The target is a Uma2 family endonuclease from Streptomyces, possibly just one domain of it. Its site combines a largely hydrophobic surface of strands and helix with neighbouring loops, and the binder is a nanobody.

Target sequence: MSVAEEHTGVITQDDFEELARVGYRIHEAIRLEFVNGKIGVKKLPDGDHGRMIIRLAQKCLQQTQGLWLHQGQGLRVGPYRSGNAIPDAVLAPDDAFEGQSDWPEPDAVLMVVEVTSWDSDTNQRDRIDKPRAYAETGIPVYLLVDRDNHELRVHWGPANGSTS

Starting nanobody: QVQLQESGGGLVQPGGSLRLSCIASGRTSSILLMGWFRQVPGKERTFVSGIIVVFELIYYVNSVKGRFTISRDRAKNTVYLQMNSLKPEDTAVYYCAAWTSSERQQYWGQGTQVTVSS

Computed backbone of the complex, before any changes:
């Protein structure tokens, strides 16, 4: 890997992952993402956000056996798995991430859920950058819960595995 | 393995209604999503409506909201698409699709023709 370019936030994935690990050790509420070559801060959800994720998790437990809606789980994403994202929730087998690194490969992931907030700082990342990264990762389903417009957006791949 | 079979297509005049059915068989307990797509000759399949089975959530493309209603009969492993106020631009082959947890794979029916013309 070459030395990072002069642009702010242009670092290697290895450098990012070390930065994220150190940040989390300072304070576990510090959660960083590395999407489309940019470092972003994943803030803790507000109460309405958390209530929505818990309701989806309850439905998951009622409707499936052996699948969990994992929260706070980081993943390597994007082309060549060179990005790092922390979806609001991840649908996967209950043991999919046991014993894995902080940034497991997403091969067991069945669906990613993102819930928008009223905070405009996340709109580009949640509506454009992350959906693209998840599709390039091969994650079959991306569910965007759009609180601003009271809508759901669902992206799932066509029969040939393409996600655009 | 999941198999999907559509029925209910046909010829109808503008403003008319049709109800499509999609029966799923096989390992249906692994289905995470079911939905309807449509394809006009020479164009790619496009999404119409779906059910996120794991969350019991329903979703529609904007062009059919208020006119189409998707529903599911869990006991019969059947998904329905009630299509009201049909327009000529709804003419297409309608496909049922399912996405499963066990194989991470989409399964498709053979399609049913819907034709809306005067």
């Amino acid at each position: 890997m070459s030395v990072a370019e002069e642009h702010t936030g242009v670092i290697t994935q290895d450098d990012f992952e070390e930065l994220a690990r150190v940040g989390y050790r300072i304070h576990e509420a510090i959660r960083l993402e590395f999407v489309n070559g940019k470092i972003g801060v994943k803030k803790l959800p507000d109460g309405d956000h958390g209530r929505m994720i818990i309701r989806l998790a309850q439905k998951c437990l009622q409707q499936t056996q052996g699948l969990w809606l994992h929260q706070g789980q980081g993943l390597r994403v994007g082309p060549y798995r060179s990005g790092n994202a922390i979806p609001d929730a991840v649908l996967a087998p209950d043991d999919a991430f046991e014993g894995q690194s902080d940034w497991p490969e997403p091969d067991a992931v069945l669906m990613v859920v993102e819930v928008t907030s009223w905070d405009s700082d996340t709109n580009q990342r949640d509506r454009i950058d992350k959906p693209r990264a998840y599709a390039e990762t091969g994650i079959p389903v991306y569910l965007l819960v759009d609180r601003d417009n009271h809508e759901l957006r669902v992206h799932w791949g066509p029969a040939n595995g393409s996600t655009s | 393995q999941v198999q999907l079979q559509e029925s209910g297509g046909g010829l109808v005049q503008p403003g008319g209604s049709l109800r499509l059915s999609c029966i799923a068989s096989g390992r249906t307990s692994s289905i995470l999503l079911m939905g309807w797509f449509r394809q006009v000759p020479g164009k790619e399949r496009t999404f119409v409506s779906g059910i996120i089975v794991v969350f019991e959530l329903i979703y529609y493309v904007n062009s059919v909201k208020g006119r189409f209603t998707i529903s599911r009969d869990r006991a019969k492993n059947t998904v329905y698409l009630q299509m009201n106020s049909l327009k000529p631009e709804d003419t297409a082959v309608y496909y049922c699709a399912a996405w499963t947890s066990s194989e991470r794979q989409q399964y498709w029916g053979q399609g049913t023709q819907v034709t809306v013309s005067s």

All structures and binding changes here are computed predictions, not experimental observations. Numbering is sequential along each chain, without an antibody scheme, and residues belong to the nanobody unless marked as the target's.

## Mutant 1: F55Y and A97M

With F55Y and A97M, the starting design is predicted to remain by far the better binder, so it stays the current lead. F55 in CDR2 sits among target L56, L69, M111, V113 and L143, while A97 in CDR3 touches target W156. The mutant cannot be placed reliably. A buried hydroxyl or an oversized methionine could be responsible.

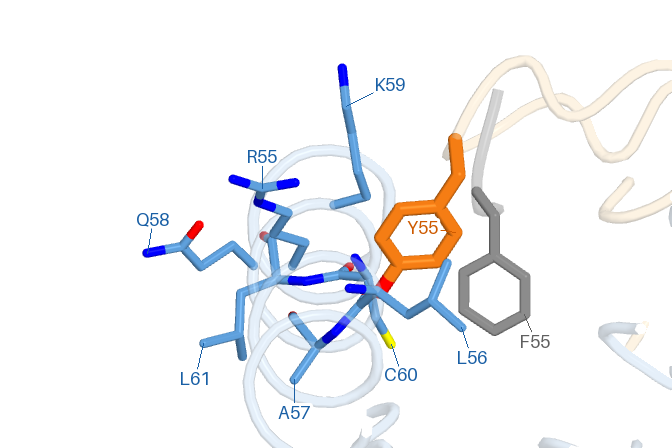
F55Y overlaid on the earlier pose near target L56, K59 and C60, with the old side chain gray, the new one orange and target residues blue. Dashes in these pictures mark polar contacts in a single prediction; the text follows the consensus of the predictions, so the two can differ.

## Mutant 2: M34S

For M34S, predicted binding strength holds about steady. Neither side chain at this CDR1 position keeps contact with the target, and the mutation is not retained.

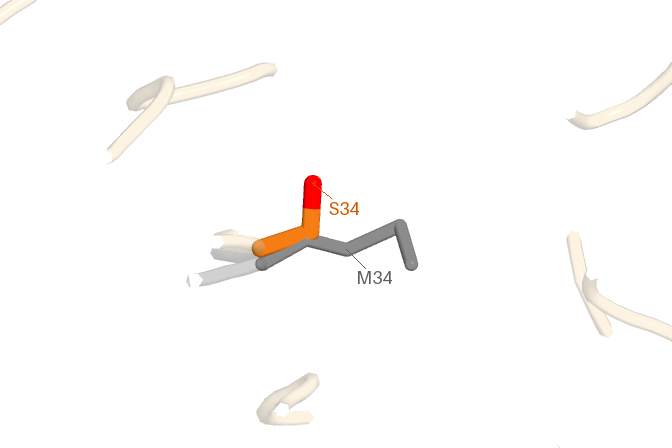
M34S, with no target residue close enough to draw.

## Mutant 3: S101F and Q106D

Against the current lead, S101F with Q106D likely wins on binding, and both CDR3 mutations carry forward. F101 adds target L67 to serine's contact with target L110. D106 rests against target P158, where glutamine only brushed nearby residues. Either change could supply the gain.

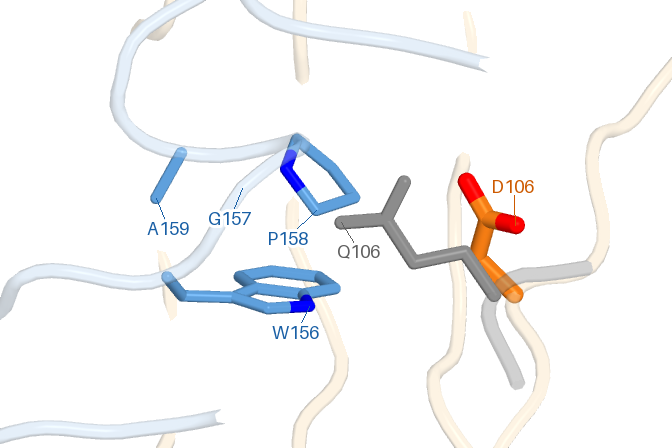
Q106D beside target W156, G157, P158 and A159.

## Mutant 4: I52V and R104E

The complex bearing I52V and R104E is likely far looser than the current lead's, and no dependable binding geometry emerges. I52 in CDR2 contacts target L143, and R104 in CDR3 hydrogen-bonds to the backbone of target V109. Valine may leave a gap, while glutamate cannot replace arginine as a hydrogen-bond donor.

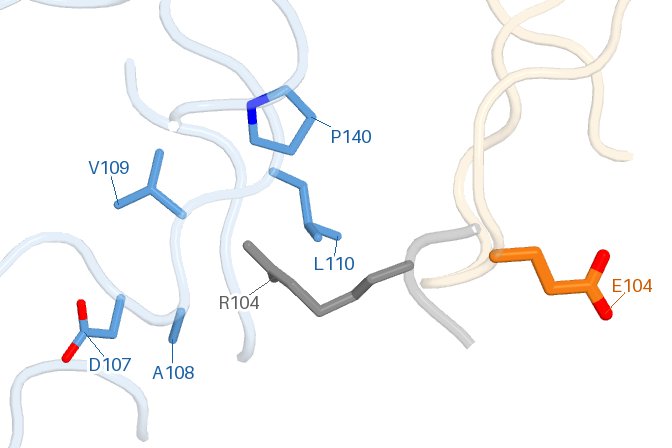
R104E near target D107, V109, L110 and P140.

## Mutant 5: Y59F and D106Y

If Y59F and D106Y are made, the current lead is expected to remain the better binder. F59 in CDR2 keeps tyrosine's contacts with target L152 and V154 and adds target W156. However, Y106 gives up target P158 and only grazes target W156, which W99 no longer contacts. Rearrangement around that tryptophan may be the cost.

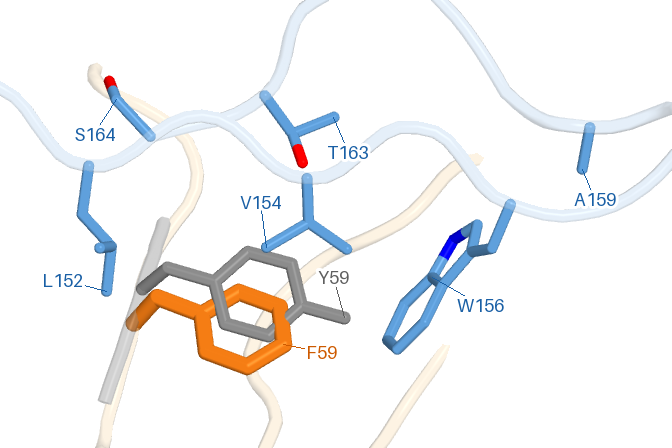
Y59F near target L152, V154 and W156.

## Mutant 6: L33I

For L33I, predicted binding weakens. Both isomers at this CDR1 position lie against target V141 and W156, so the contacts do not explain the loss.

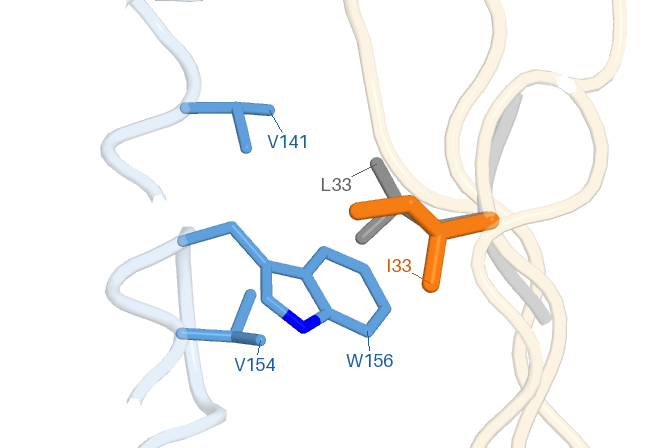
L33I beside target V141, V154 and W156.

## Mutant 7: L33V and F101S

Against the current lead, L33V with F101S likely loses heavily on binding. V33 keeps target W156 but not V141, and S101 keeps target L110 but not L67. Thinner hydrophobic packing is a possible cause, though neither mutation is isolated.

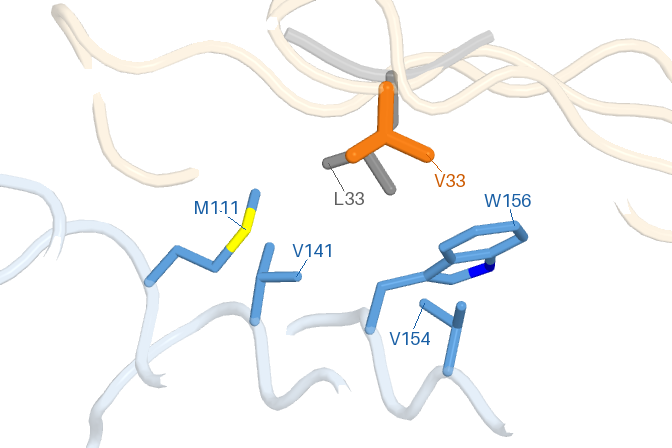
L33V near target M111, V141, V154 and W156.

## Mutant 8: W99L

The complex bearing W99L is likely tighter, and this mutant becomes the current lead. Leucine preserves this CDR3 position's contacts with target P140 and W156. Meanwhile, framework F47 reaches target V154 and W156, and Y59 reaches target R153. The smaller side chain may let the nanobody settle more closely.

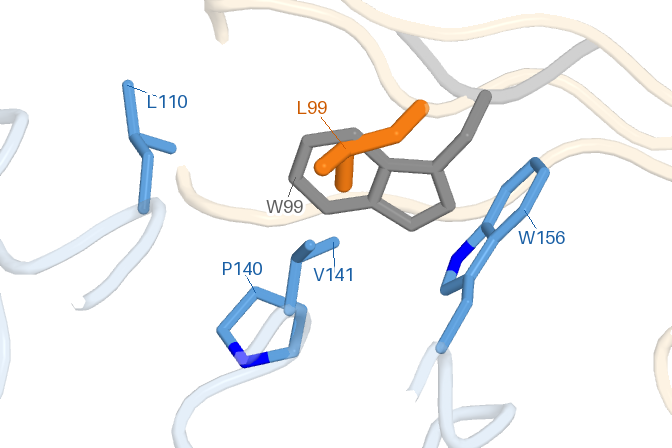
W99L among target L110, P140, V141 and W156.

## Mutant 9: L99Q and D106Y

If L99Q and D106Y go ahead, the current lead is predicted to stay the better binder. Q99 retains target P140 but loses W156. Y106 trades aspartate's hydrogen bond to target W156 for one to the backbone of target P140, and adds packing nearby. Those gains may not offset placing a polar amide at a hydrophobic spot.

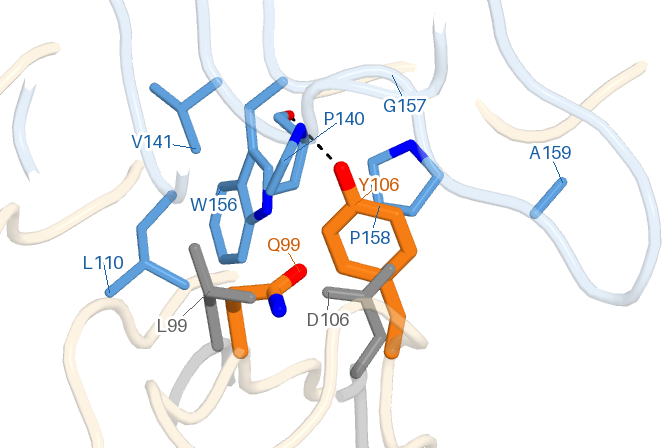
L99Q and D106Y near target P140, W156 and P158.

## Mutant 10: R104K

For R104K, computed binding strength is essentially unchanged, and arginine stays. Lysine loses the hydrogen bond to the backbone of target G138 but keeps those to target D107 and V109, and still lies along target L110 and P140. A long, positively charged donor appears sufficient.

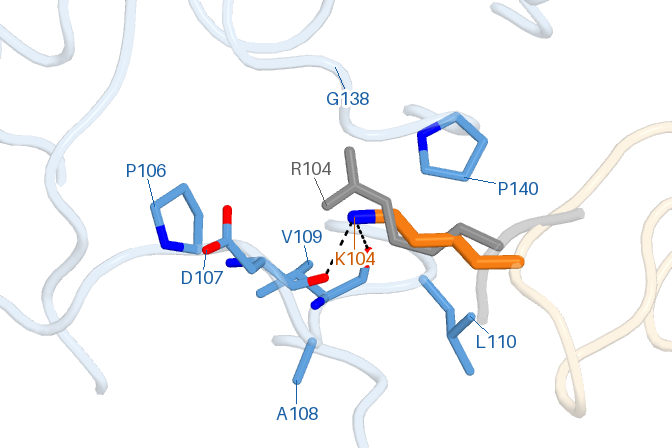
R104K near target D107, V109, G138 and P140.

## Mutant 11: Y59M

Against the current lead, Y59M likely loses on binding. Methionine keeps target V154 but loses R153, and the salt bridge from framework K65 to target E151 disappears. A rigid ring may support this edge better than a flexible chain.

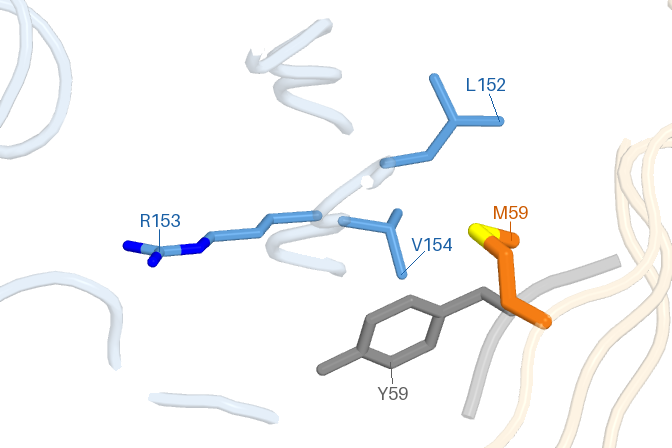
Y59M beside target L152, R153 and V154.

## Mutant 12: L33F

The complex bearing L33F is likely much looser than the current lead's. Leucine fits against target V141 and W156, whereas the mutant finds no convincing placement. The ring is probably too bulky for this space.

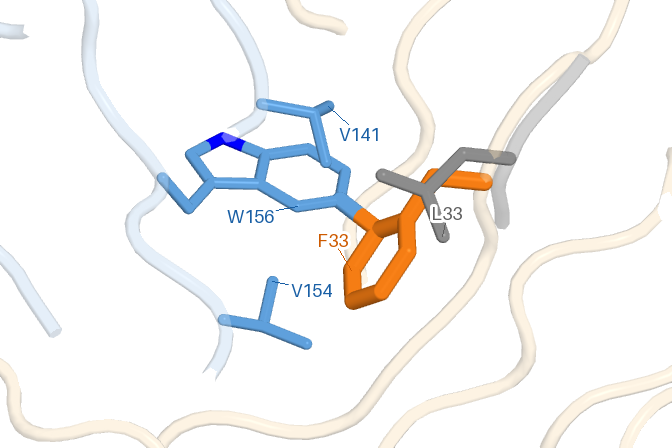
L33F near target V141, V154 and W156.

## Mutant 13: L57E

If L57E is introduced, the current lead is expected to be much the better binder. L57 in CDR2 contacts target L152, but glutamate merely skims target L56. The nanobody shifts, separating F47 from target V154 and W156, and Y59 from target R153. A charge seems poorly suited to this hydrophobic patch.

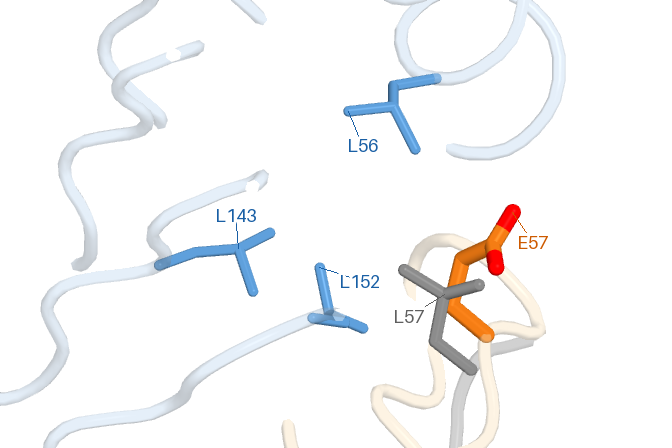
L57E near target L56, L143 and L152.

## Mutant 14: L32I

For L32I, predicted binding strengthens, and the mutation joins the current lead. Both side chains at this CDR1 position touch target L110. Isoleucine's branching may fit better, but the contacts show no clear cause.

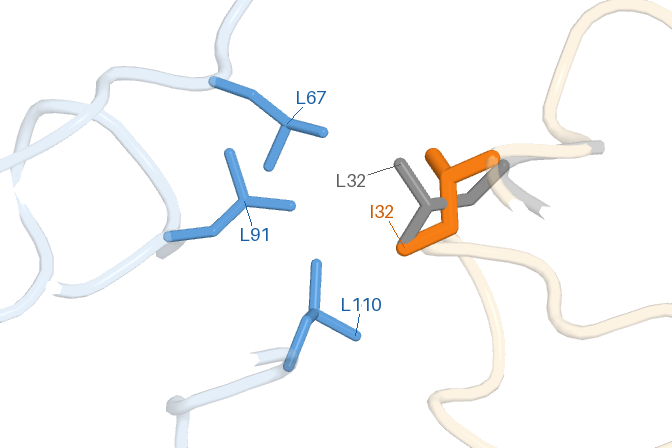
L32I near target L67, L91 and L110.

## Mutant 15: L33I and F101S

Against the current lead, L33I with F101S likely wins on binding, and both are kept. I33 retains target W156 but loses V141, while S101 touches target L67 and L110 as phenylalanine does. These contacts do not explain the gain. L33I alone loses in mutant 6, so its effect may depend on S101 or on the intervening W99L and L32I.

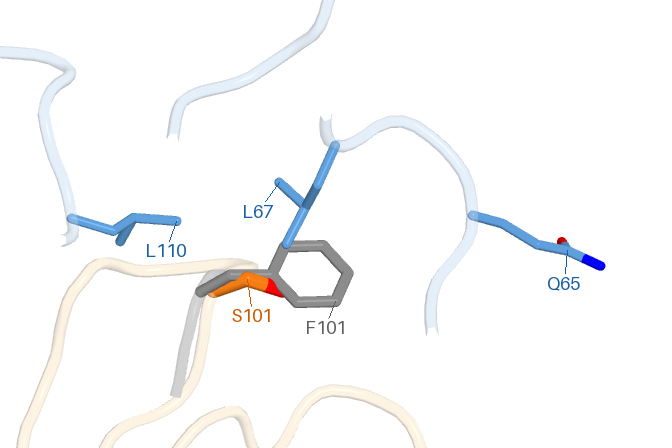
F101S beside target Q65, L67 and L110.

## Mutant 16: I52E and F55W

The complex bearing I52E and F55W is likely far looser than the current lead's, and its geometry is uncertain. I52 and F55 both contact target L143, with F55 filling the surrounding hydrophobic pocket. Burying a charge, enlarging the ring, or both could disrupt that fit.

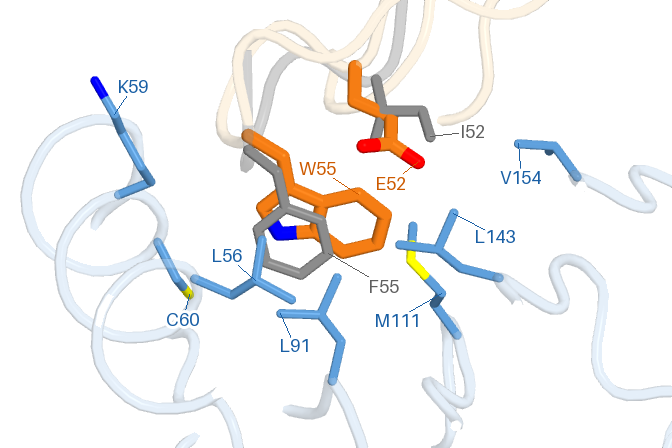
I52E and F55W overlaid on the earlier pose near target L56, M111 and L143.

## Mutant 17: R104K and D106T

With R104K and D106T, the mutant is predicted to roughly match the current lead, which stays. K104 keeps hydrogen bonds to the backbone of target D107 and V109 but loses those to target P106 and G138. T106 preserves aspartate's hydrogen bond to target W156 and also leans against it, suggesting that a negative charge is not essential here.

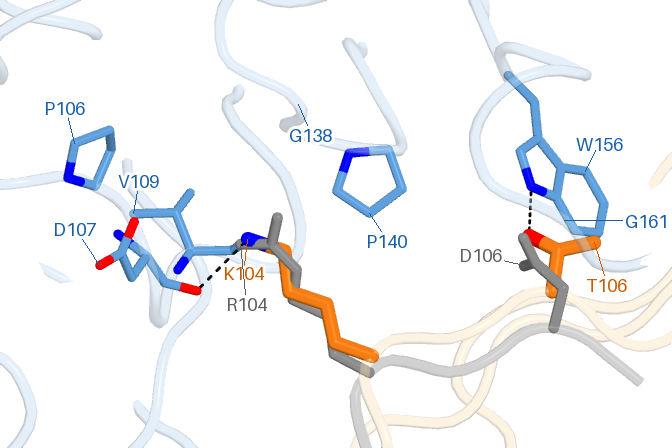
R104K and D106T near target D107, V109, P140 and W156.

## The resulting design

The best design is mutant 15, predicted to bind far better than the start, with a confidently modelled interface. It carries L32I, L33I, W99L and Q106D, while position 101 has returned to serine.

Final nanobody: QVQLQESGGGLVQPGGSLRLSCIASGRTSSIIIMGWFRQVPGKERTFVSGIIVVFELIYYVNSVKGRFTISRDRAKNTVYLQMNSLKPEDTAVYYCAALTSSERQDYWGQGTQVTVSS

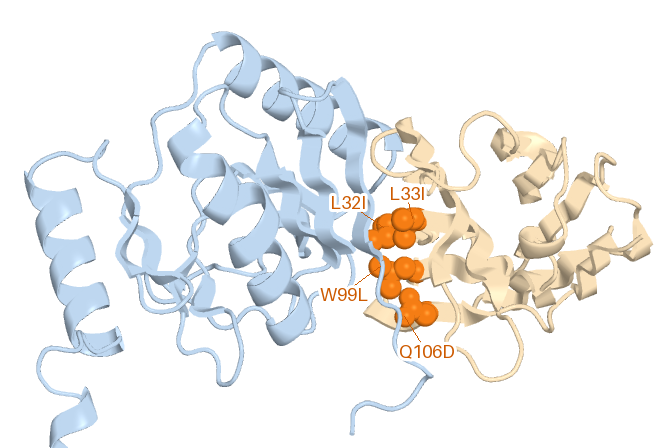
The whole final complex, with the target pale blue, the nanobody pale orange and side chains that differ from the start as orange spheres.

The predictions favor a closely fitted hydrophobic core. In CDR2, that means F55 in the pocket around target L56, M111 and L143, nonpolar I52 and L57 alongside it, and tyrosine at 59 against target R153 and V154. Target W156 forms another hub, surrounded by I33, F37, F47, A97 and L99, with leucine preferred over tryptophan at 99. Isoleucine suits position 32, while the choice between leucine and isoleucine at 33 appears to depend on other residues.

Around this core, the favored designs keep E56 paired with target K59 and Q63, arginine or lysine at 104 to bond with the target backbone, and a small polar residue at 106 near target W156. The clearest things to avoid are phenylalanine at 33, glutamate at 57 and methionine at 59. Larger rings at 55, glutamate at 52 or 104, glutamine at 99 and tyrosine at 106 also look unfavorable, though each appears only alongside another mutation.